User: How can a nanobody grip a mostly helical surface where greasy side chains lie among charged ones? The target is a MarR family transcriptional regulator from Actinomycetes.

Target: MSEGEPAYDGDGGGAGGGDGTGVVDRILTDWRRERPDLDVSALAIVGRLSFVAENIVGPAGVRAVERHGIGRGDFDVLATLRRVGTPYTLSPSVLSAELMMSRAGMTKRLDRLEQGGLVERSLDAEDRRSFRVALTDRGRQVVDAALTDLTADLSALVSELTADERDGLDRALGALLRAATRPNHPGGG

Starting nanobody, numbered sequentially: DVQLVESGGGSVQAGGSLRLSCAASGRTPLINAMAWFRQAPGKEREFVVAINLKTGKTSYADSVKGRFTISVDNAKDTVYLQMNSLKPEDTAVYYCAAKIEIEVLGLHTTYWGLGTQVTVSS

The two are predicted to dock like this:
């Protein structure tokens, strides 16, 4: 048996991504050796995609919210209020629907956010048994700053690509999304 | 797109049972969570129960704990709501919901069924 496949490392060795690219290639080298019956070329592509998503993009999202003293669950509530537009107000029942939380879980979250000055609650003029939840000015500033930081971090990442690389990646990801999200049969139960 | 079709609604006497089904079709592999909500006449839609399809974790509204049980089929395309010990205040249109989320951006979309009527007579 002749030599195995060439190294799957296409980065040229200089692009700062050597650890990420090299790790995937090293893993695949082992499996090309131990399971030569398998075509592992798709695993190289998916492995790089997974590595970027989990080790670069995911942590950027975490940093963007934690930098402002909030957790992901806090951000989810603030972002939901923010995206509905002025006056950034929803009922706890609508928030529960959007975030798929129980009312008890939502109440606990809203208690913390109000204690932190990020939201405020008031009784609904139409139904005094329910509350309306609104972003405060500080809450709006916090969620907007987190979105700005996330966007800046992601833009910096994308700017490391050439125009051709960016366009090619966007087309390829679009194609994968269309393929993976084609309709399935309804579940039979 | 995701489509949700509820079934199993109807009329029962207080203390009775019903089992609701929600069949999901379309781009179902992307669904992160499924839930039941309900809306009584003149009231806002309210949370009943949710299940995280990745972890299996469930969350119930206090008003239904111990009486209602959510489950999913093996393919995770259908969610069920077993409703026992029904009360007149459980009367509502029950809606199935499914959530797809782009986690890193905190963006999500929620799909809703058309609902199924549950009526509990005293």
């Amino acid at each position: 048996m002749s030599e195995g496949e060439p190294a799957y490392d296409g980065d040229g060795g200089g692009a700062g991504g050597g650890d990420g690219t090299g790790v995937v290639d090293r893993i695949l080298t082992d499996w090309r050796r131990e399971r030569p019956d398998l075509d592992v070329s798709a695993l190289a592509i998916v492995g790089r995609l997974s590595f970027v998503a989990e080790n670069i993009v995911g942590p950027a999202g975490v940093r963007a919210v934690e930098r402002h003293g909030i957790g992901r669950g806090d951000f989810d509530v603030l972002a939901t209020l923010r995206r509905v537009g002025t006056p950034y107000t929803l009922s706890p029942s609508v928030l529960s629907a959007e975030l798929m939380m129980s009312r008890a879980g939502m109440t606990k979250r809203l208690d913390r956010l109000e204690q932190g000055g990020l939201v405020e609650r008031s009784l609904d003029a139409e139904d005094r048994r329910s509350f309306r939840v609104a972003l405060t000015d500080r809450g709006r500033q916090v969620v907007d700053a987190a979105l700005t930081d996330l966007t800046a971090d992601l833009s910096a990442l994308v700017s490391e690509l050439t125009a051709d690389e960016r366009d090619g990646l966007d087309r390829a990801l679009g194609a994968l999304l269309r393929a993976a999200t084609r309709p399935n049969h309804p579940g039979g139960g | 797109d995701v489509q949700l079709v509820e079934s199993g609604g109807g009329s029962v006497q207080a203390g009775g049972s019903l089992r609701l089904s929600c069949a999901a079709s379309g781009r179902t592999p992307l669904i992160n969570a499924m839930a039941w909500f309900r809306q009584a006449p003149g009231k806002e839609r309210e949370f009943v129960v949710a299940i995280n399809l990745k972890t299996g974790k469930t969350s119930y509204a206090d008003s239904v704990k111990g009486r209602f049980t959510i489950s999913v089929d093996n393919a995770k395309d259908t969610v069920y709501l077993q409703m026992n010990s029904l009360k007149p205040e459980d009367t509502a249109v029950y809606y199935c919901a499914a959530k797809i989320e782009i986690e890193v951006l905190g963006l999500h979309t929620t799909y809703w069924g058309l609902g199924t009527q549950v009526t509990v007579s005293s």

Expert: It needs to cover the nonpolar patches while leaving polar groups with partners or water. All structures and binding effects here are computed, not measured.

User: Describe how P29→L/L30→T/A97→D binds compared with the starting parent.

Expert: It is predicted to bind far more weakly. In CDR1, P29 grazes target A180 and L30 rests against T181, while the binder's A97 in CDR3 skims target M100. The variant has no reliable placement, so the cause is uncertain, though aspartate near a greasy methionine could be costly.

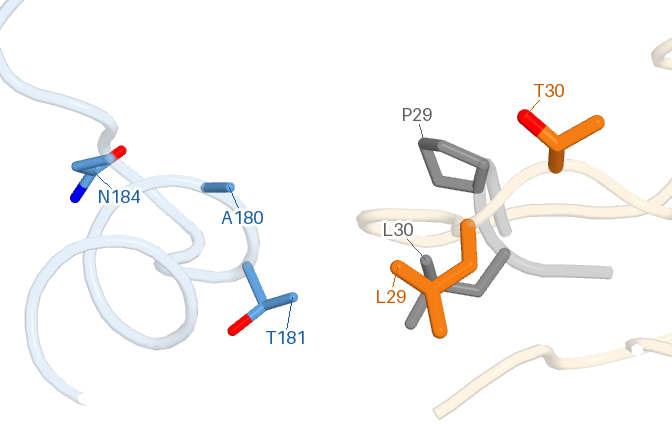
P29→L/L30→T near target A180, T181 and N184, with old side chains gray, new ones orange and target residues blue. Each close-up shows one of several predicted models, with close polar atoms joined by dashes; the description keeps to bonds found in a majority of the models.

User: Would you expect K99→R/V104→I/H108→F, all in CDR3, to help?

Expert: No, predicted engagement is about the same. R99 adds a salt bridge to target D76, E101 gains one to target R72, and I104 reaches G58 as well as V57. F108, however, cannot make histidine's hydrogen bonds to target R83 and the E98 backbone. Gains and losses may cancel.

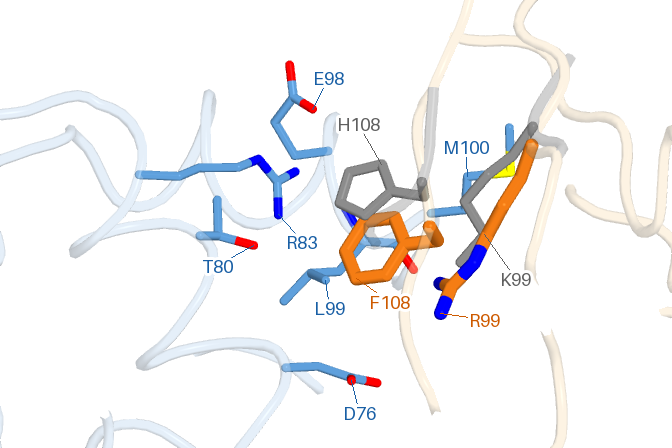
H108→F/K99→R with target D76, R83, E98 and M100.

User: If the binder carried A35→F/K99→M/H108→V, would binding get stronger?

Expert: No, it is predicted to weaken greatly, with no dependable pose. The parent's A35 in CDR1 and K99 both lie against target M100. Phenylalanine might crowd that spot, and valine cannot replace H108's hydrogen bonds.

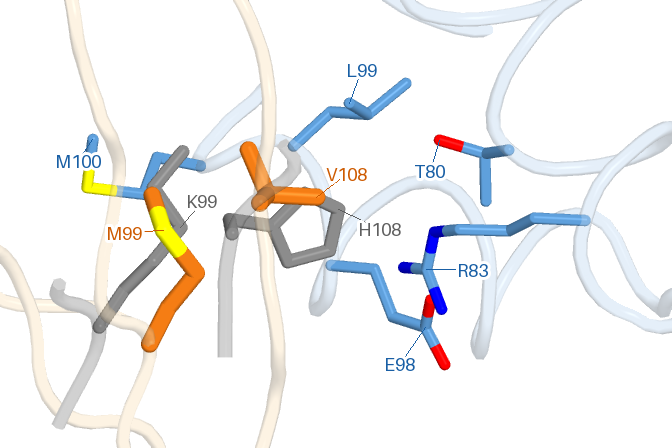
H108→V/K99→M near target R83, E98 and M100.

User: Does P29→V/A33→V/K99→I leave binding unchanged?

Expert: No, predicted binding drops sharply, and the complex is unresolved. A33 in CDR1 and K99 border target M100, where branched side chains may fit poorly. Losing P29 could also loosen CDR1.

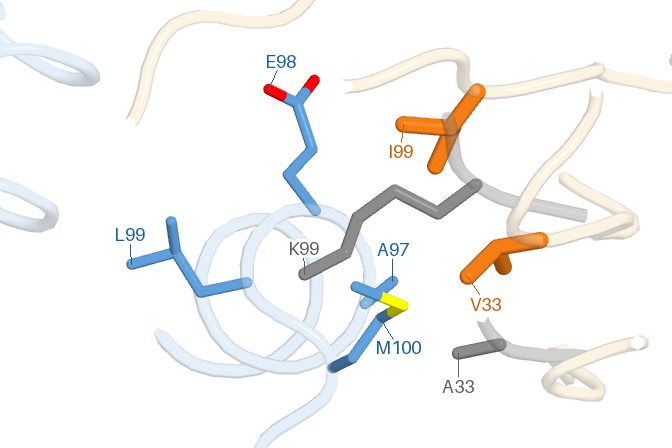
K99→I/A33→V beside target E98, L99 and M100.

User: How does G26→L/M34→F/A50→F compare with the parent?

Expert: It should bind about as well. L26 in CDR1 gains contact with target T181, but neighboring R27 loses its hydrogen bond there. F34 in CDR1 and F50 in CDR2 only brush target M100, like the residues they replace.

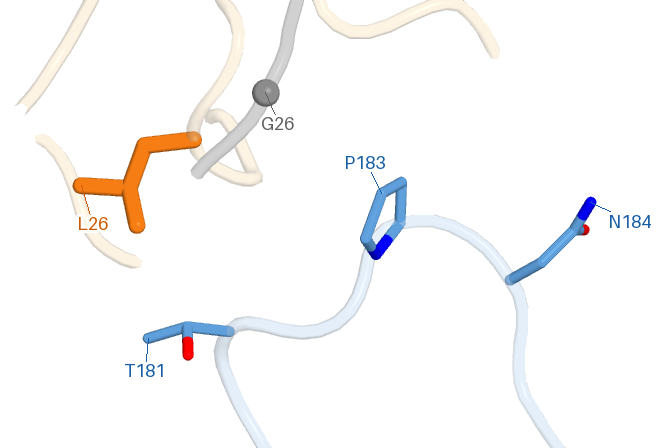
G26→L near target T181, P183 and N184.

User: Should P29→R/L30→Y/L105→D help engagement?

Expert: No, it should hinder it severely, and no trustworthy pose emerges. The parent's L105 in CDR3 meets target L150, a nonpolar neighbor that would poorly compensate aspartate for lost water. The CDR1 substitutions near target A180 and T181 may contribute too.

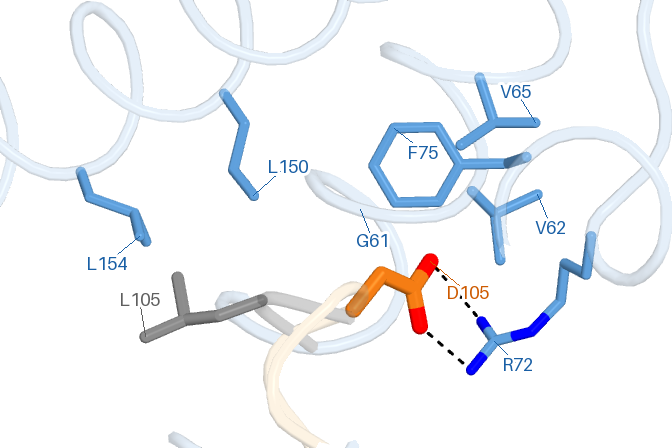
L105→D among target F75, L150 and L154.

User: Would R27→N/K99→I/L105→Y strengthen binding?

Expert: No, the prediction is much weaker binding, without a settled pose. The substitutions alter contacts with target T181, M100 and L150, respectively. Every variant so far with a nonpolar residue at 99 fares badly, though always alongside other changes.

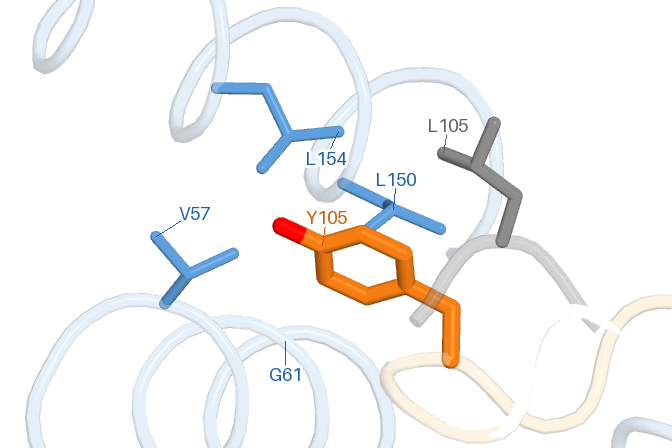
L105→Y near target V57, L150 and L154.

User: Is binding unchanged with R27→S/L30→F/A98→L?

Expert: Yes, essentially unchanged in the prediction. S27 gives up arginine's hydrogen bond to target T181, F30 shifts from T181 to A180, and L98 in CDR3 remains marginal to target M100. That hydrogen bond seems dispensable.

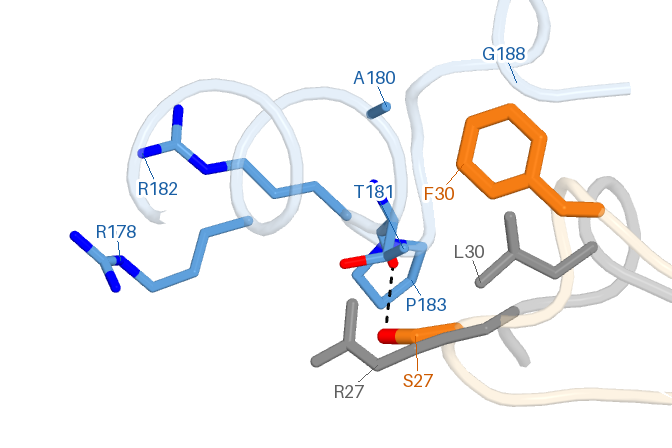
R27→S/L30→F beside target A180, T181 and R182.

User: Describe the binding of E103→K/V104→I/T110→V, all in CDR3.

Expert: It is predicted to bind far more tightly and becomes the parent. Where V104 meets target V57, I104 also reaches G61, L150 and L154, apparently filling a hydrophobic recess. Position 103 goes from grazing target R72 to hydrogen-bonding it through the binder's backbone, and V110 settles against target E98. Since V104→I also appears in an earlier, neutral step, the credit belongs to the combination.

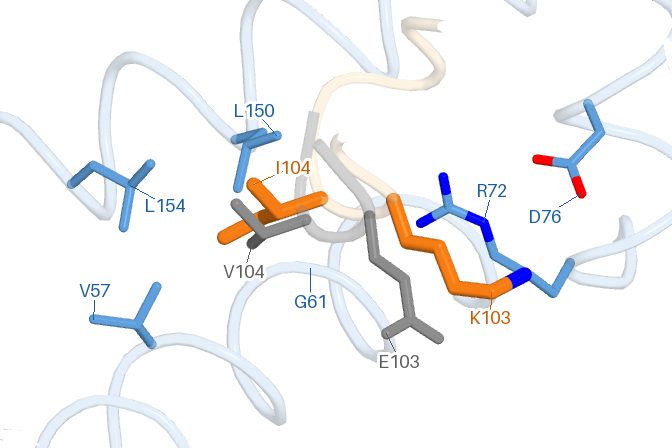
V104→I/E103→K with target V57, R72, L150 and L154.

User: Would you expect P29→A/G56→L/K99→R to help this parent?

Expert: No, it should hinder engagement. A29 touches target T181, while L56 in CDR2 finds no lasting partner. R99 stays against target M100 and bonds to the E98 backbone, without its earlier salt bridge. The binder also gains hydrogen bonds to target N184, so the contacts do not explain the decline.

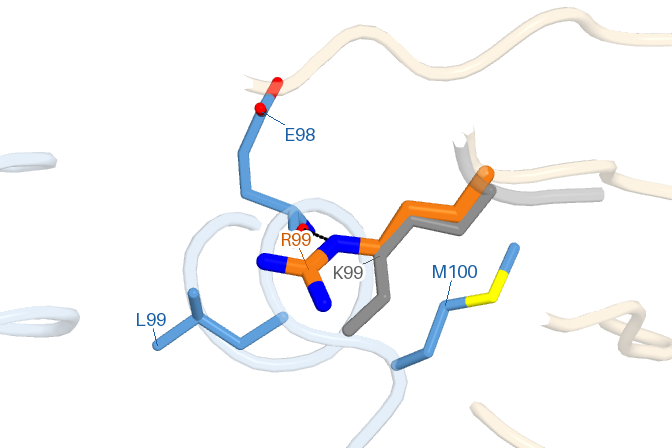
K99→R beside target E98, L99 and M100.

User: With A97→I/I104→Y/V110→W, would binding get stronger?

Expert: No, it is expected to weaken drastically, with no credible pose. All these CDR3 side chains grow. Tyrosine may overfill the recess holding I104, or the others may crowd target M100 and E98.

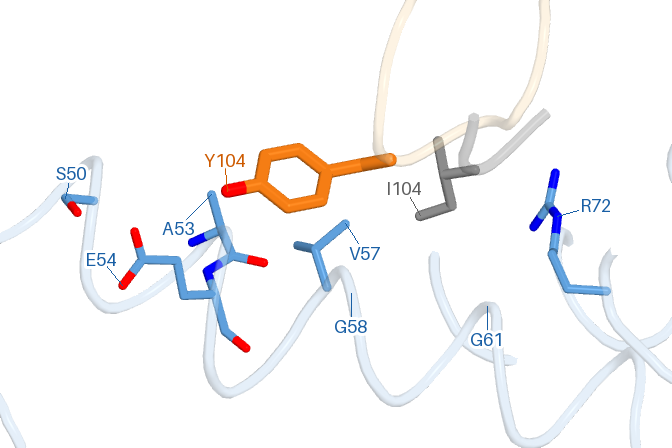
I104→Y laid onto the parent's pose, near target V57, G58 and G61.

User: Does G26→H/I104→Q/L105→F leave binding as it is?

Expert: No, predicted binding goes down. Polar Q104 only skims target V57 and G58, abandoning isoleucine's hydrophobic fit. F105 presses more firmly than leucine against target L150 and L154, and H26 bonds to the T181 backbone, but these apparently cannot compensate.

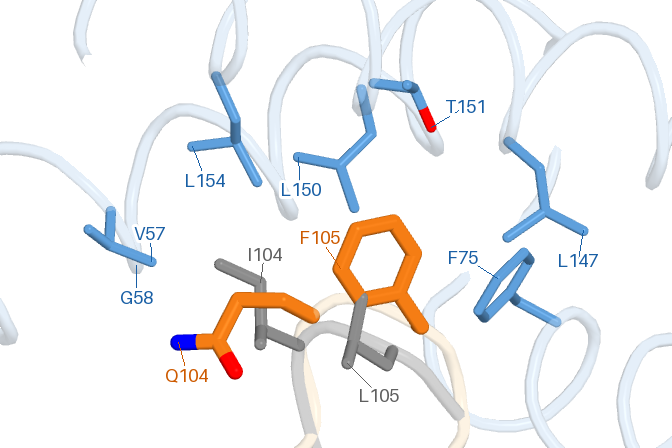
I104→Q/L105→F with target V57, F75, L150 and L154.

User: How does P29→M/A50→L/G106→A bind relative to the parent?

Expert: More weakly, by prediction. In CDR3, A106 turns glycine's faint contacts into packing against target F75 and a backbone hydrogen bond to R83. M29 stays peripheral, and L50 meets target M100 while the binder's A35 loses it. That exchange may be unfavorable, but the cause is unclear.

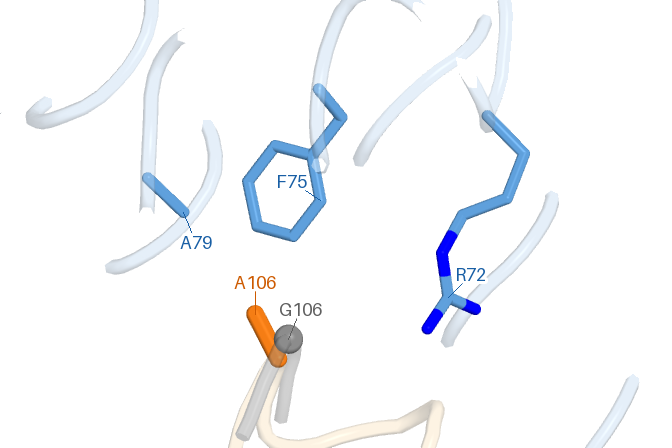
G106→A near target R72, F75 and A79.

User: Should I31→F/G106→S/T109→E help?

Expert: Yes, it should, and this becomes the parent. S106 contacts target F75 and R83 as alanine does, and its hydroxyl adds a hydrogen bond to D76, although the binder's E101 now lies near that same acid. Positions 31 in CDR1 and 109 in CDR3 have no steady target contact before or after. Serine is thus the likeliest contributor, though it is not tested alone.

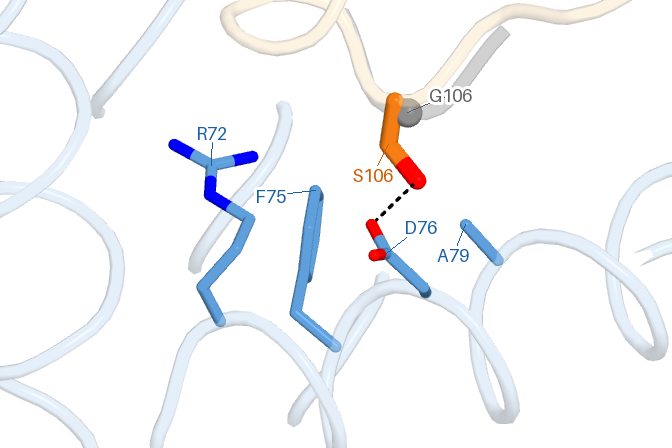
G106→S with target R72, F75, D76 and A79.

User: If it carried I104→V/L105→I/V110→T, would it bind more strongly?

Expert: No, binding is predicted to weaken. V104 keeps only target V57, T110 draws back from target E98, and H108 loses its packing there too. I105's firmer contact with target L150 seems insufficient. The reversals support a role for I104, V110 or both.

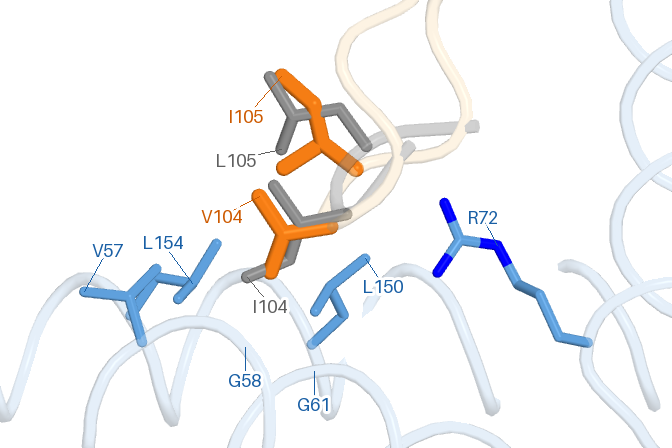
I104→V/L105→I near target V57, G61, L150 and L154.

User: Which design comes out best?

Expert: The one combining E103→K/V104→I/T110→V with I31→F/G106→S/T109→E. It is predicted to bind far better than the start, with a confidently modelled interface.

Final sequence: DVQLVESGGGSVQAGGSLRLSCAASGRTPLFNAMAWFRQAPGKEREFVVAINLKTGKTSYADSVKGRFTISVDNAKDTVYLQMNSLKPEDTAVYYCAAKIEIKILSLHEVYWGLGTQVTVSS

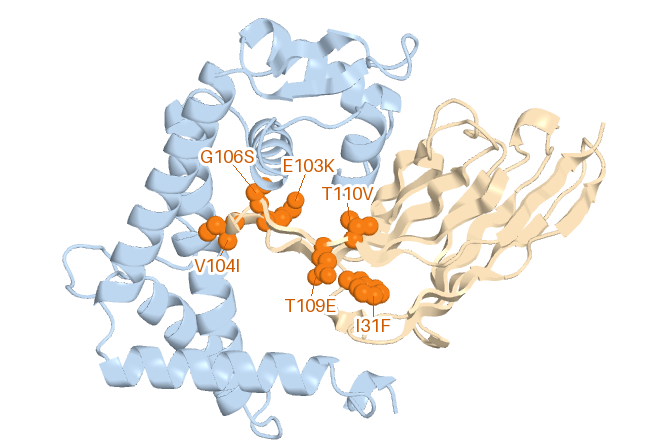
The final complex, with the target pale blue, the binder pale orange and side chains differing from the start as orange spheres.

User: What does this target want from a binder?

Expert: The predictions favor a CDR3 that pairs snug hydrophobic packing with well-placed hydrogen bonds. They favor isoleucine at 104 against target V57, G61, L150 and L154, small polar serine at 106 beside F75, D76 and R83, and valine at 110 against E98. The binder's 103 backbone engages target R72, and H108 bonds to target E98.

Target residues S96 through S102 form another patch, covered by the binder's A35, K99 and framework aromatics F37, F47 and W112, while E44 bonds to target S93. These framework positions go untested.

Because substitutions come in groups, the cautions are tentative. The predictions disfavor glutamine or tyrosine at 104, replacing L105 or P29, and nonpolar residues at 99. Extra contacts around target T181 and N184 bring no evident predicted gain.